# Editing a minibinder against a plant Dilute domain-containing protein

The target is a Dilute domain-containing protein from Mesangiospermae, possibly a single domain of it: MRANHVPPFLVCKLFAQIFSFINAQLFNSLLLRRECCSFSNGEYLKAGLAELEQWCHDATEEFVGLAWDEMKHIRQAVGFLVIHQKPKKTLKEITNDLCPVLSIQQLYRISTMYWDNKYGNCCLDMVPCYFKYENYDDLGLKQCYQQFFLIG

The starting design is a 90-residue minibinder: SDELVDRFIEAARSGNGEEAVALLQRMLAEEDDDDDDDDEEITAADFSGLDPVDVVLLFLYWLFLAQRGPGGRELRKYRRVYRRIRRRLQ

Predicted complex (target, then binder):
Amino acid sequence: MRANHVPPFLVCKLFAQIFSFINAQLFNSLLLRRECCSFSNGEYLKAGLAELEQWCHDATEEFVGLAWDEMKHIRQAVGFLVIHQKPKKTLKEITNDLCPVLSIQQLYRISTMYWDNKYGNCCLDMVPCYFKYENYDDLGLKQCYQQFFLIG
Amino acid sequence: SDELVDRFIEAARSGNGEEAVALLQRMLAEEDDDDDDDDEEITAADFSGLDPVDVVLLFLYWLFLAQRGPGGRELRKYRRVYRRIRRRLQ
Repeated sequence: MRANHVPPFLVCKLFAQIFSFINAQLFNSLLLRRECCSFSNGEYLKAGLAELEQWCHDATEEFVGLAWDEMKHIRQAVGFLVIHQKPKKTLKEITNDLCPVLSIQQLYRISTMYWDNKYGNCCLDMVPCYFKYENYDDLGLKQCYQQFFLIG
Repeated sequence: SDELVDRFIEAARSGNGEEAVALLQRMLAEEDDDDDDDDEEITAADFSGLDPVDVVLLFLYWLFLAQRGPGGRELRKYRRVYRRIRRRLQ
């Protein structure tokens, strides 16, 4: 039996479905598990994503590169986690330029989950400050809104 | 036990990634933490080739590597399931 006997459309579908699954699993972990939502874990994930991206580029098939686009949520969330100058970013810069795929609810959830005592005041102080005036109340409403920020 | 592995292999080879992932998740959920099975490291070189089964296993391996910090026990479960699948393919 020859290698690559599988029809091309099935391989393409397989890549897209798996990348979509990985995107959802990693992204939802950041929204549910505080230990995942840190600068240090962001750096770790960024390195892993960079290795996966390089593997995709080394593959010669175009559909592998197209499947990489399915990873958009986790890629932007990790970029958000590793910003060194978070206090200097405006909410508009974050939503429009850095994380256009992420909703305000998702960015708010990541901001409230973020914890980084190891790096002093490099956390997302400016982003939570902007959200204080939008009446995001964490008295039970966060559990009622999980379906609004989780994907997949 | 081997029935889930056979269904996983068939789903991966048919291009049904959604079912292949669901079956792999079932196998992972059935595993308990067990220190006895963590002696051998799995590397990316173990996934040579582009067989659809290898594609699914490689991406899920990278997923568990990316979560290694809080998910060390998940990586051990993956190693056990991975060996089950590879043994079936031999």

The site is mostly helical, taking in the target's stretches from L10 to L26 and from Y44 to A59, along with M71 and the loop residues V6 and T60. All structures and binding effects here are computed rather than measured, and may be mistaken.

Each round edits the working design, the best one so far. At first this is the starting design, which has no reliable modelled placement on the target.

## Round 1: V21→A

Problem: Binder V21, in helix 2, has no dependable contacts yet. In which direction, if any, does V21→A move predicted binding?

Solution: Downward, so V21 stays. Alanine offers less nonpolar surface, but the variant also lacks a reliable placement, so contacts cannot explain the decline.

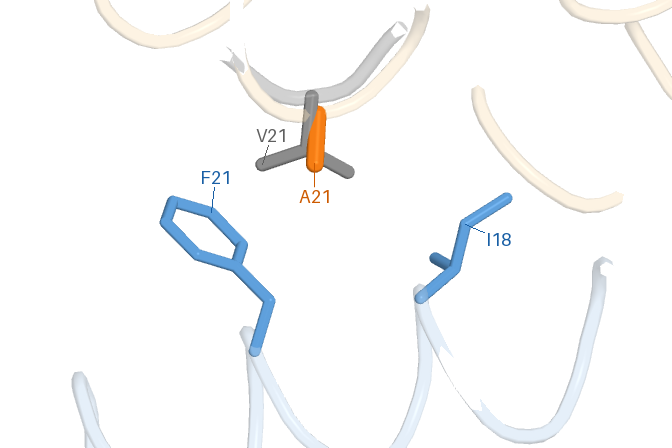
V21→A near target I18 and F21, with the old side chain gray, the new one orange and target residues blue. Only one of the repeated predictions is pictured each time, with dashes for its possible hydrogen bonds; the text counts only contacts that most of the models share.

## Round 2: G17→E

Problem: Binder G17, also in helix 2, has no established partner. Is G17→E predicted to reinforce the interaction?

Solution: No, it is expected to undermine it, and G17 stays. Glutamate adds bulk and charge where there was no side chain, though with docking still uncertain, neither can be blamed.

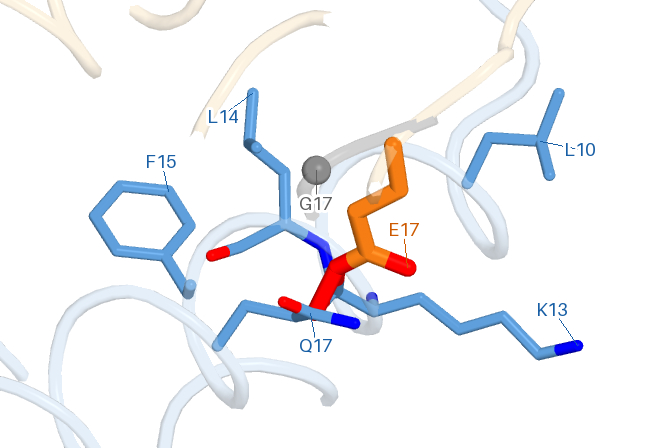
G17→E near target K13, L14 and Q17, with the old binder laid onto the new pose.

## Round 3: P52→W

Problem: Binder P52 lies in helix 3, its contacts unknown. Could P52→W boost predicted binding?

Solution: No, it is predicted to reduce binding, so proline remains. The large indole ring brings no trustworthy placement, leaving the cause open.

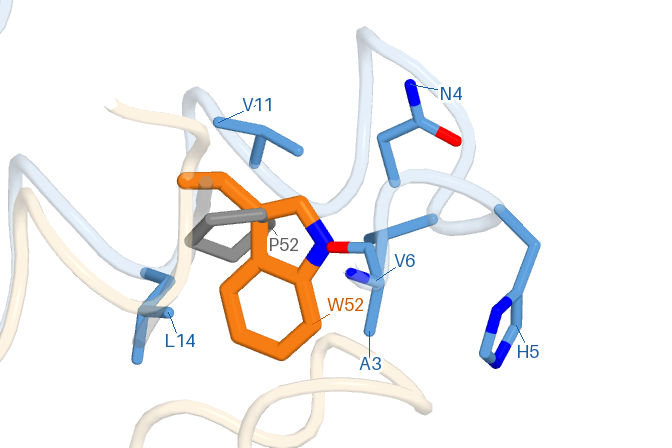
P52→W near target V6, V11 and L14, with the old binder overlaid on the new pose.

## Round 4: P52→F

Problem: At the same binder position, is P52→F predicted to bind better than the working design, worse or the same?

Solution: Worse, and the placement is still unresolved. Proline is retained. Since both aromatic replacements lose, its compactness or rigid backbone may matter, but no contacts support this guess.

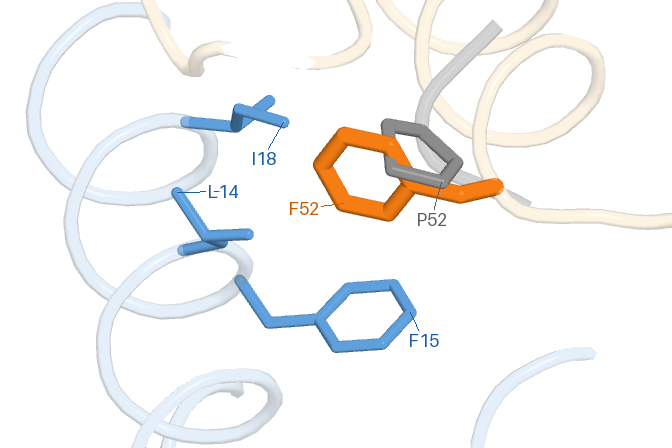
P52→F near target L14, F15 and I18, with the old binder overlaid on the new pose.

## Round 5: A12→D

Problem: Binder A12, in helix 1, has no known target contact. Is A12→D predicted to enhance affinity, reduce it or leave it alone?

Solution: Reduce it, so A12 stays. Docking remains unclear. Aspartate suits helices less well than alanine, so the cost may lie in the binder's own fold.

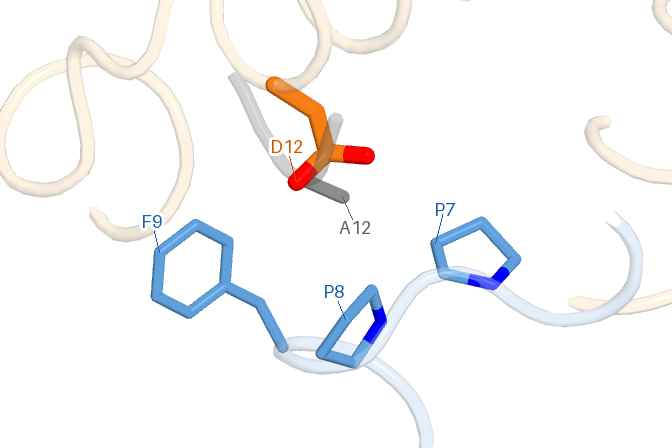
A12→D near target P7, P8 and F9, with the old binder overlaid on the new pose.

## Round 6: L50→N

Problem: Binder L50 sits in a loop, with no settled contacts. Which way, if at all, does L50→N shift predicted binding?

Solution: Sharply upward, and this variant becomes the working design. The binder now has a credible placement, yet N50 only grazes target A3 and N4, too little to explain the gain. Exchanging a greasy loop residue for a polar one may instead favor a loop shape that lets the rest dock.

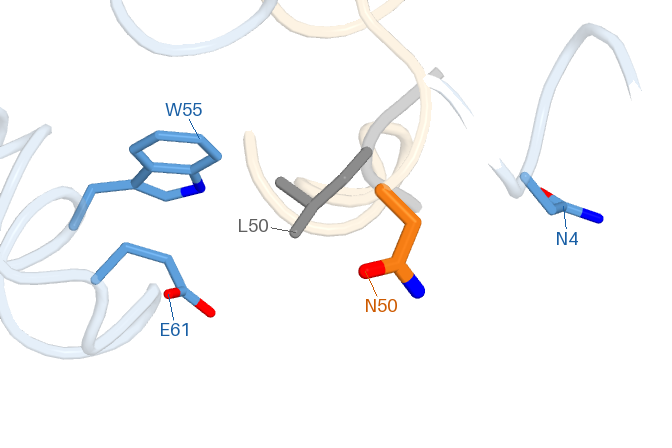
L50→N with target N4, W55 and E61.

## Round 7: W62→A

Problem: Binder W62, in helix 3, rests against target I22, L26, G48, L49 and L52, and hydrogen-bonds to the backbone of G48. Is W62→A expected to strengthen the interaction?

Solution: No, it is predicted to weaken it, and W62 stays. A62 reaches only target I22, and the binder shifts. Binder F59 leaves target F15 and F19 for F21, while binder L58 meets F19. Binder E18 trades its backbone hydrogen bond to target Q17 for contact with F21.

Tryptophan probably anchors the helix by filling a nonpolar pocket while its ring NH bonds to the backbone. A methyl group can do neither.

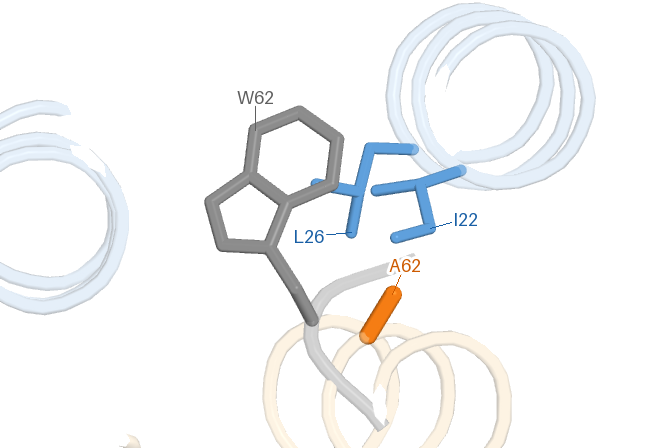
W62→A with target I22 and L26, the old binder overlaid on the new pose.

## Round 8: A44→F

Problem: Binder A44, in a loop, makes no consistent target contact. Could A44→F raise predicted affinity?

Solution: Yes, it is expected to, and F44 joins the working design. It lies against target E51 and W55 and makes a backbone hydrogen bond to W55. Elsewhere, binder F59 gains target I22, W62 gains M71 and A66 gains L26, while binder E18 loses its backbone bond to Q17.

An aromatic ring is a natural neighbor for tryptophan, but the benefit may also come from the reseating of helix 3.

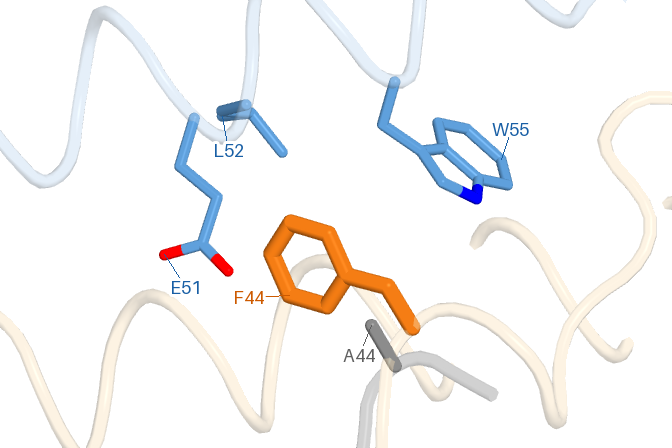
A44→F with target E51, L52 and W55.

## Round 9: N16→D

Problem: Binder N16, in a loop, brushes target L14 and Q17. Is N16→D modelled to bind better, worse or the same?

Solution: About the same, so N16 is kept. D16 brushes only Q17. The two side chains are similar in size, and the new charge apparently finds no partner at this edge.

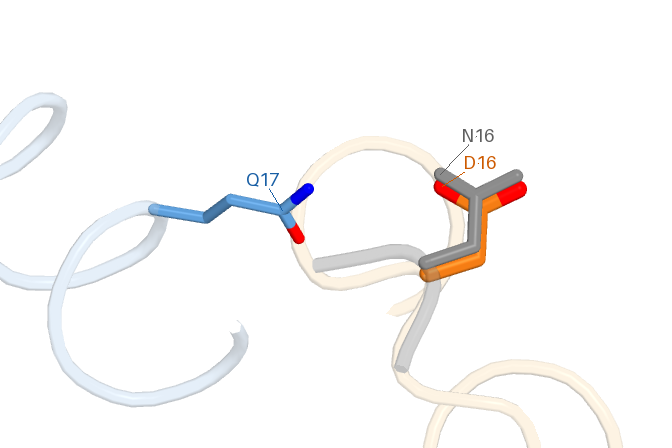
N16→D with target Q17.

## Round 10: Q25→E

Problem: Binder Q25, in helix 2, lightly touches target F21. Is Q25→E expected to be affinity-enhancing, affinity-reducing or affinity-neutral?

Solution: Roughly neutral, and Q25 remains. E25 makes the same faint contact, probably staying exposed enough that its charge costs little.

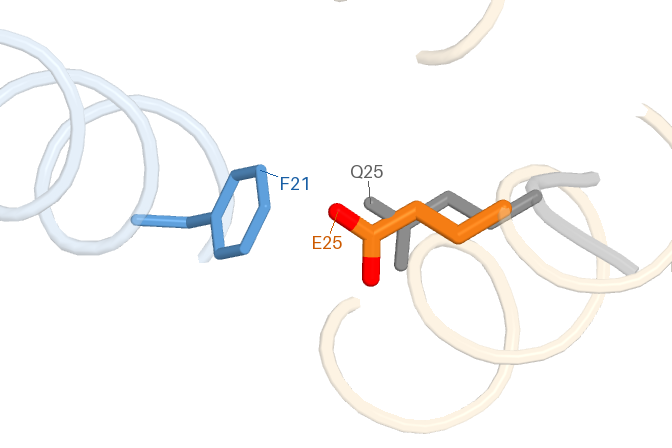
Q25→E with target F21.

## Round 11: F59→L

Problem: Binder F59, in helix 3, presses against target F15, I18, F19, I22, L52 and W55. In which direction, if any, does F59→L move predicted binding?

Solution: Upward, and L59 enters the working design. It keeps target F15, I18, F19 and L52 but gives up I22 and W55. Leucine remains hydrophobic while being smaller and more flexible, so it may fit this crowded patch with less strain. Touching more residues need not mean fitting better.

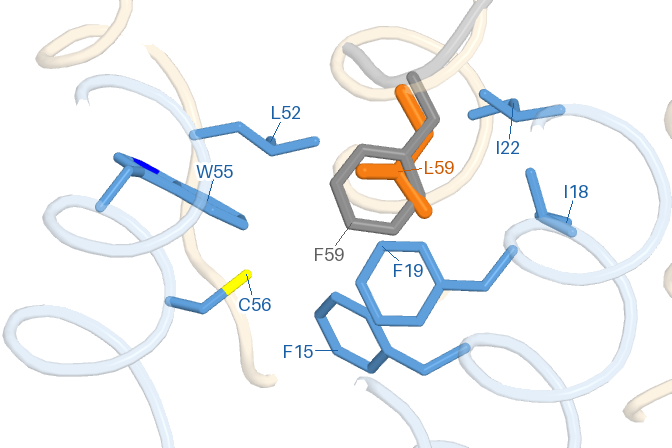
F59→L among target F15, I18, F19, I22, L52 and W55.

## Round 12: L60→Q

Problem: Binder L60, in helix 3, skims target I18 and F21. Is L60→Q predicted to reinforce the interaction?

Solution: No, it is expected to leave it much as it is, and L60 stays. Q60 skims the same pair plus I22. Unlike its neighbor 59, this position seems too peripheral for hydrophobicity to matter much.

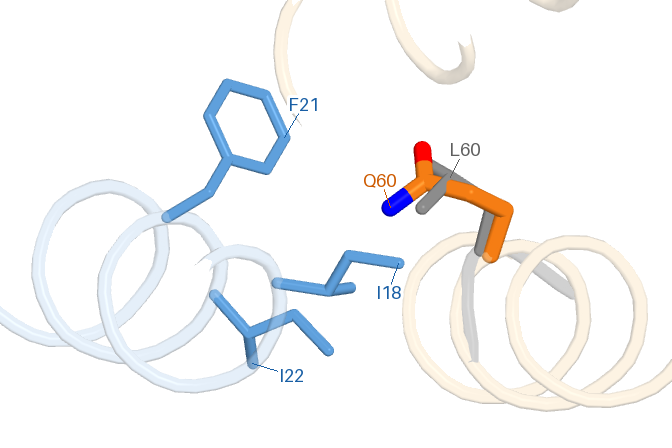
L60→Q with target I18, F21 and I22.

## Round 13: N50→E

Problem: In the working design, binder loop residue N50 now grazes target V11 and A59. Could N50→E boost predicted binding?

Solution: No, computed binding stays about level, so N50 is retained. E50 comes close to the like charge of target E61 without an evident penalty. That both polar residues serve suggests the gain in round 6 owed more to removing leucine than to anything specific to asparagine.

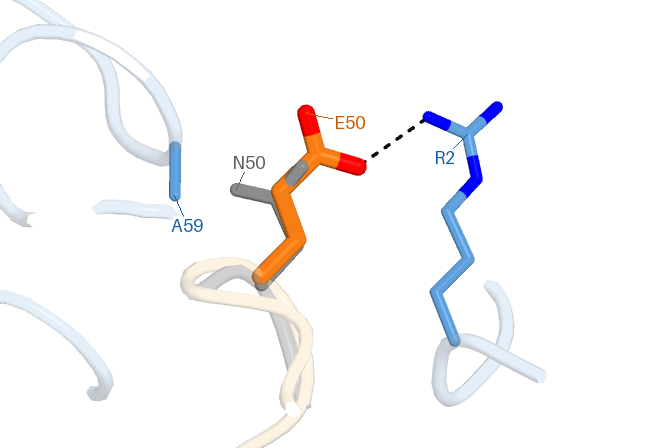
N50→E with target R2 and A59.

## Round 14: F44→A

Problem: Binder F44 lies against target E51 and W55, with a backbone hydrogen bond to W55. Is the reversal F44→A predicted to bind better, worse or the same?

Solution: About the same, and F44 stays. A44 only just reaches W55, so those contacts appear dispensable here, which tempers round 8. The working design has since acquired L59, which may seat helix 3 well enough without the ring's help.

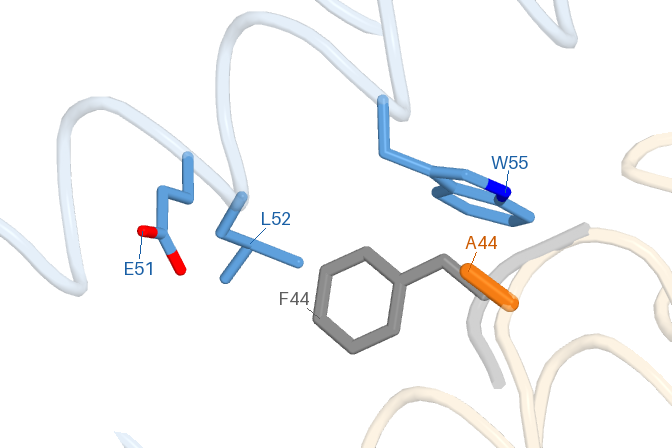
F44→A with target E51, L52 and W55.

## Round 15: P70→V

Problem: Binder P70, in a loop, has no lasting target contact. Is P70→V expected to enhance affinity, reduce it or be neutral?

Solution: About neutral, so P70 remains. V70 also stays clear of the target. Binder R68 gains a backbone hydrogen bond to target R33, apparently too marginal to matter.

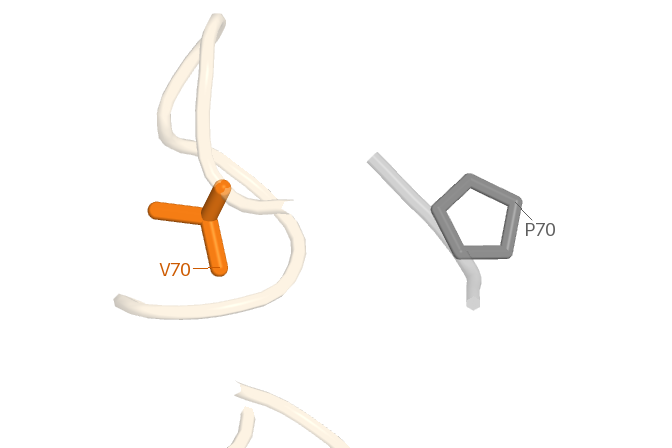
P70→V, with the old binder overlaid on the new pose and no target residue near enough to draw.

## The final design

The best design comes from round 11 and carries L50→N, A44→F and F59→L. It is predicted to bind far better than the start, with a confidently modelled interface.

Its sequence is: SDELVDRFIEAARSGNGEEAVALLQRMLAEEDDDDDDDDEEITFADFSGNDPVDVVLLLLYWLFLAQRGPGGRELRKYRRVYRRIRRRLQ

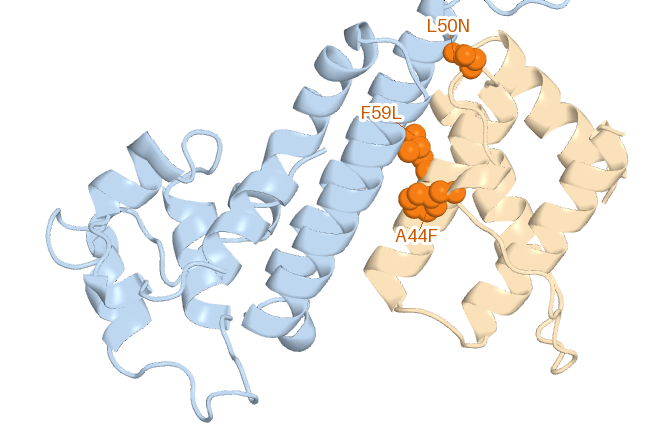
The final complex, with the target pale blue, the binder pale orange and side chains that differ from the start as orange spheres.

## What this target wants

The predictions favor a hydrophobic face on binder helix 3. Position 62 wants tryptophan, which contacts target I22, L26, G48, L49, L52 and M71 and hydrogen-bonds to the G48 backbone. Position 59 prefers leucine to phenylalanine against target F15, I18, F19 and L52.

Other nonpolar binder residues, never edited, complete the face: V55 on target L14 and F15, V56 on L14 and I18, L58 on W55, L63 on F21, I22, Q25 and L26, and A66 on L26. Binder L65 adds a backbone hydrogen bond to target Y44.

At the margins, binder G17 makes a backbone hydrogen bond to target Q17, V21 covers I18 and F21, and P52 meets V6. The predictions favor keeping these and binder A12, though their replacements were tried only before docking was reliable.

Binder position 50 does best polar, as asparagine or glutamate. Phenylalanine at 44 helps in one setting and seems optional in another, and positions 16, 25, 60 and 70 tolerate the edits tried. The predictions argue against shrinking W62 to alanine, restoring phenylalanine at 59 or leaving leucine at 50.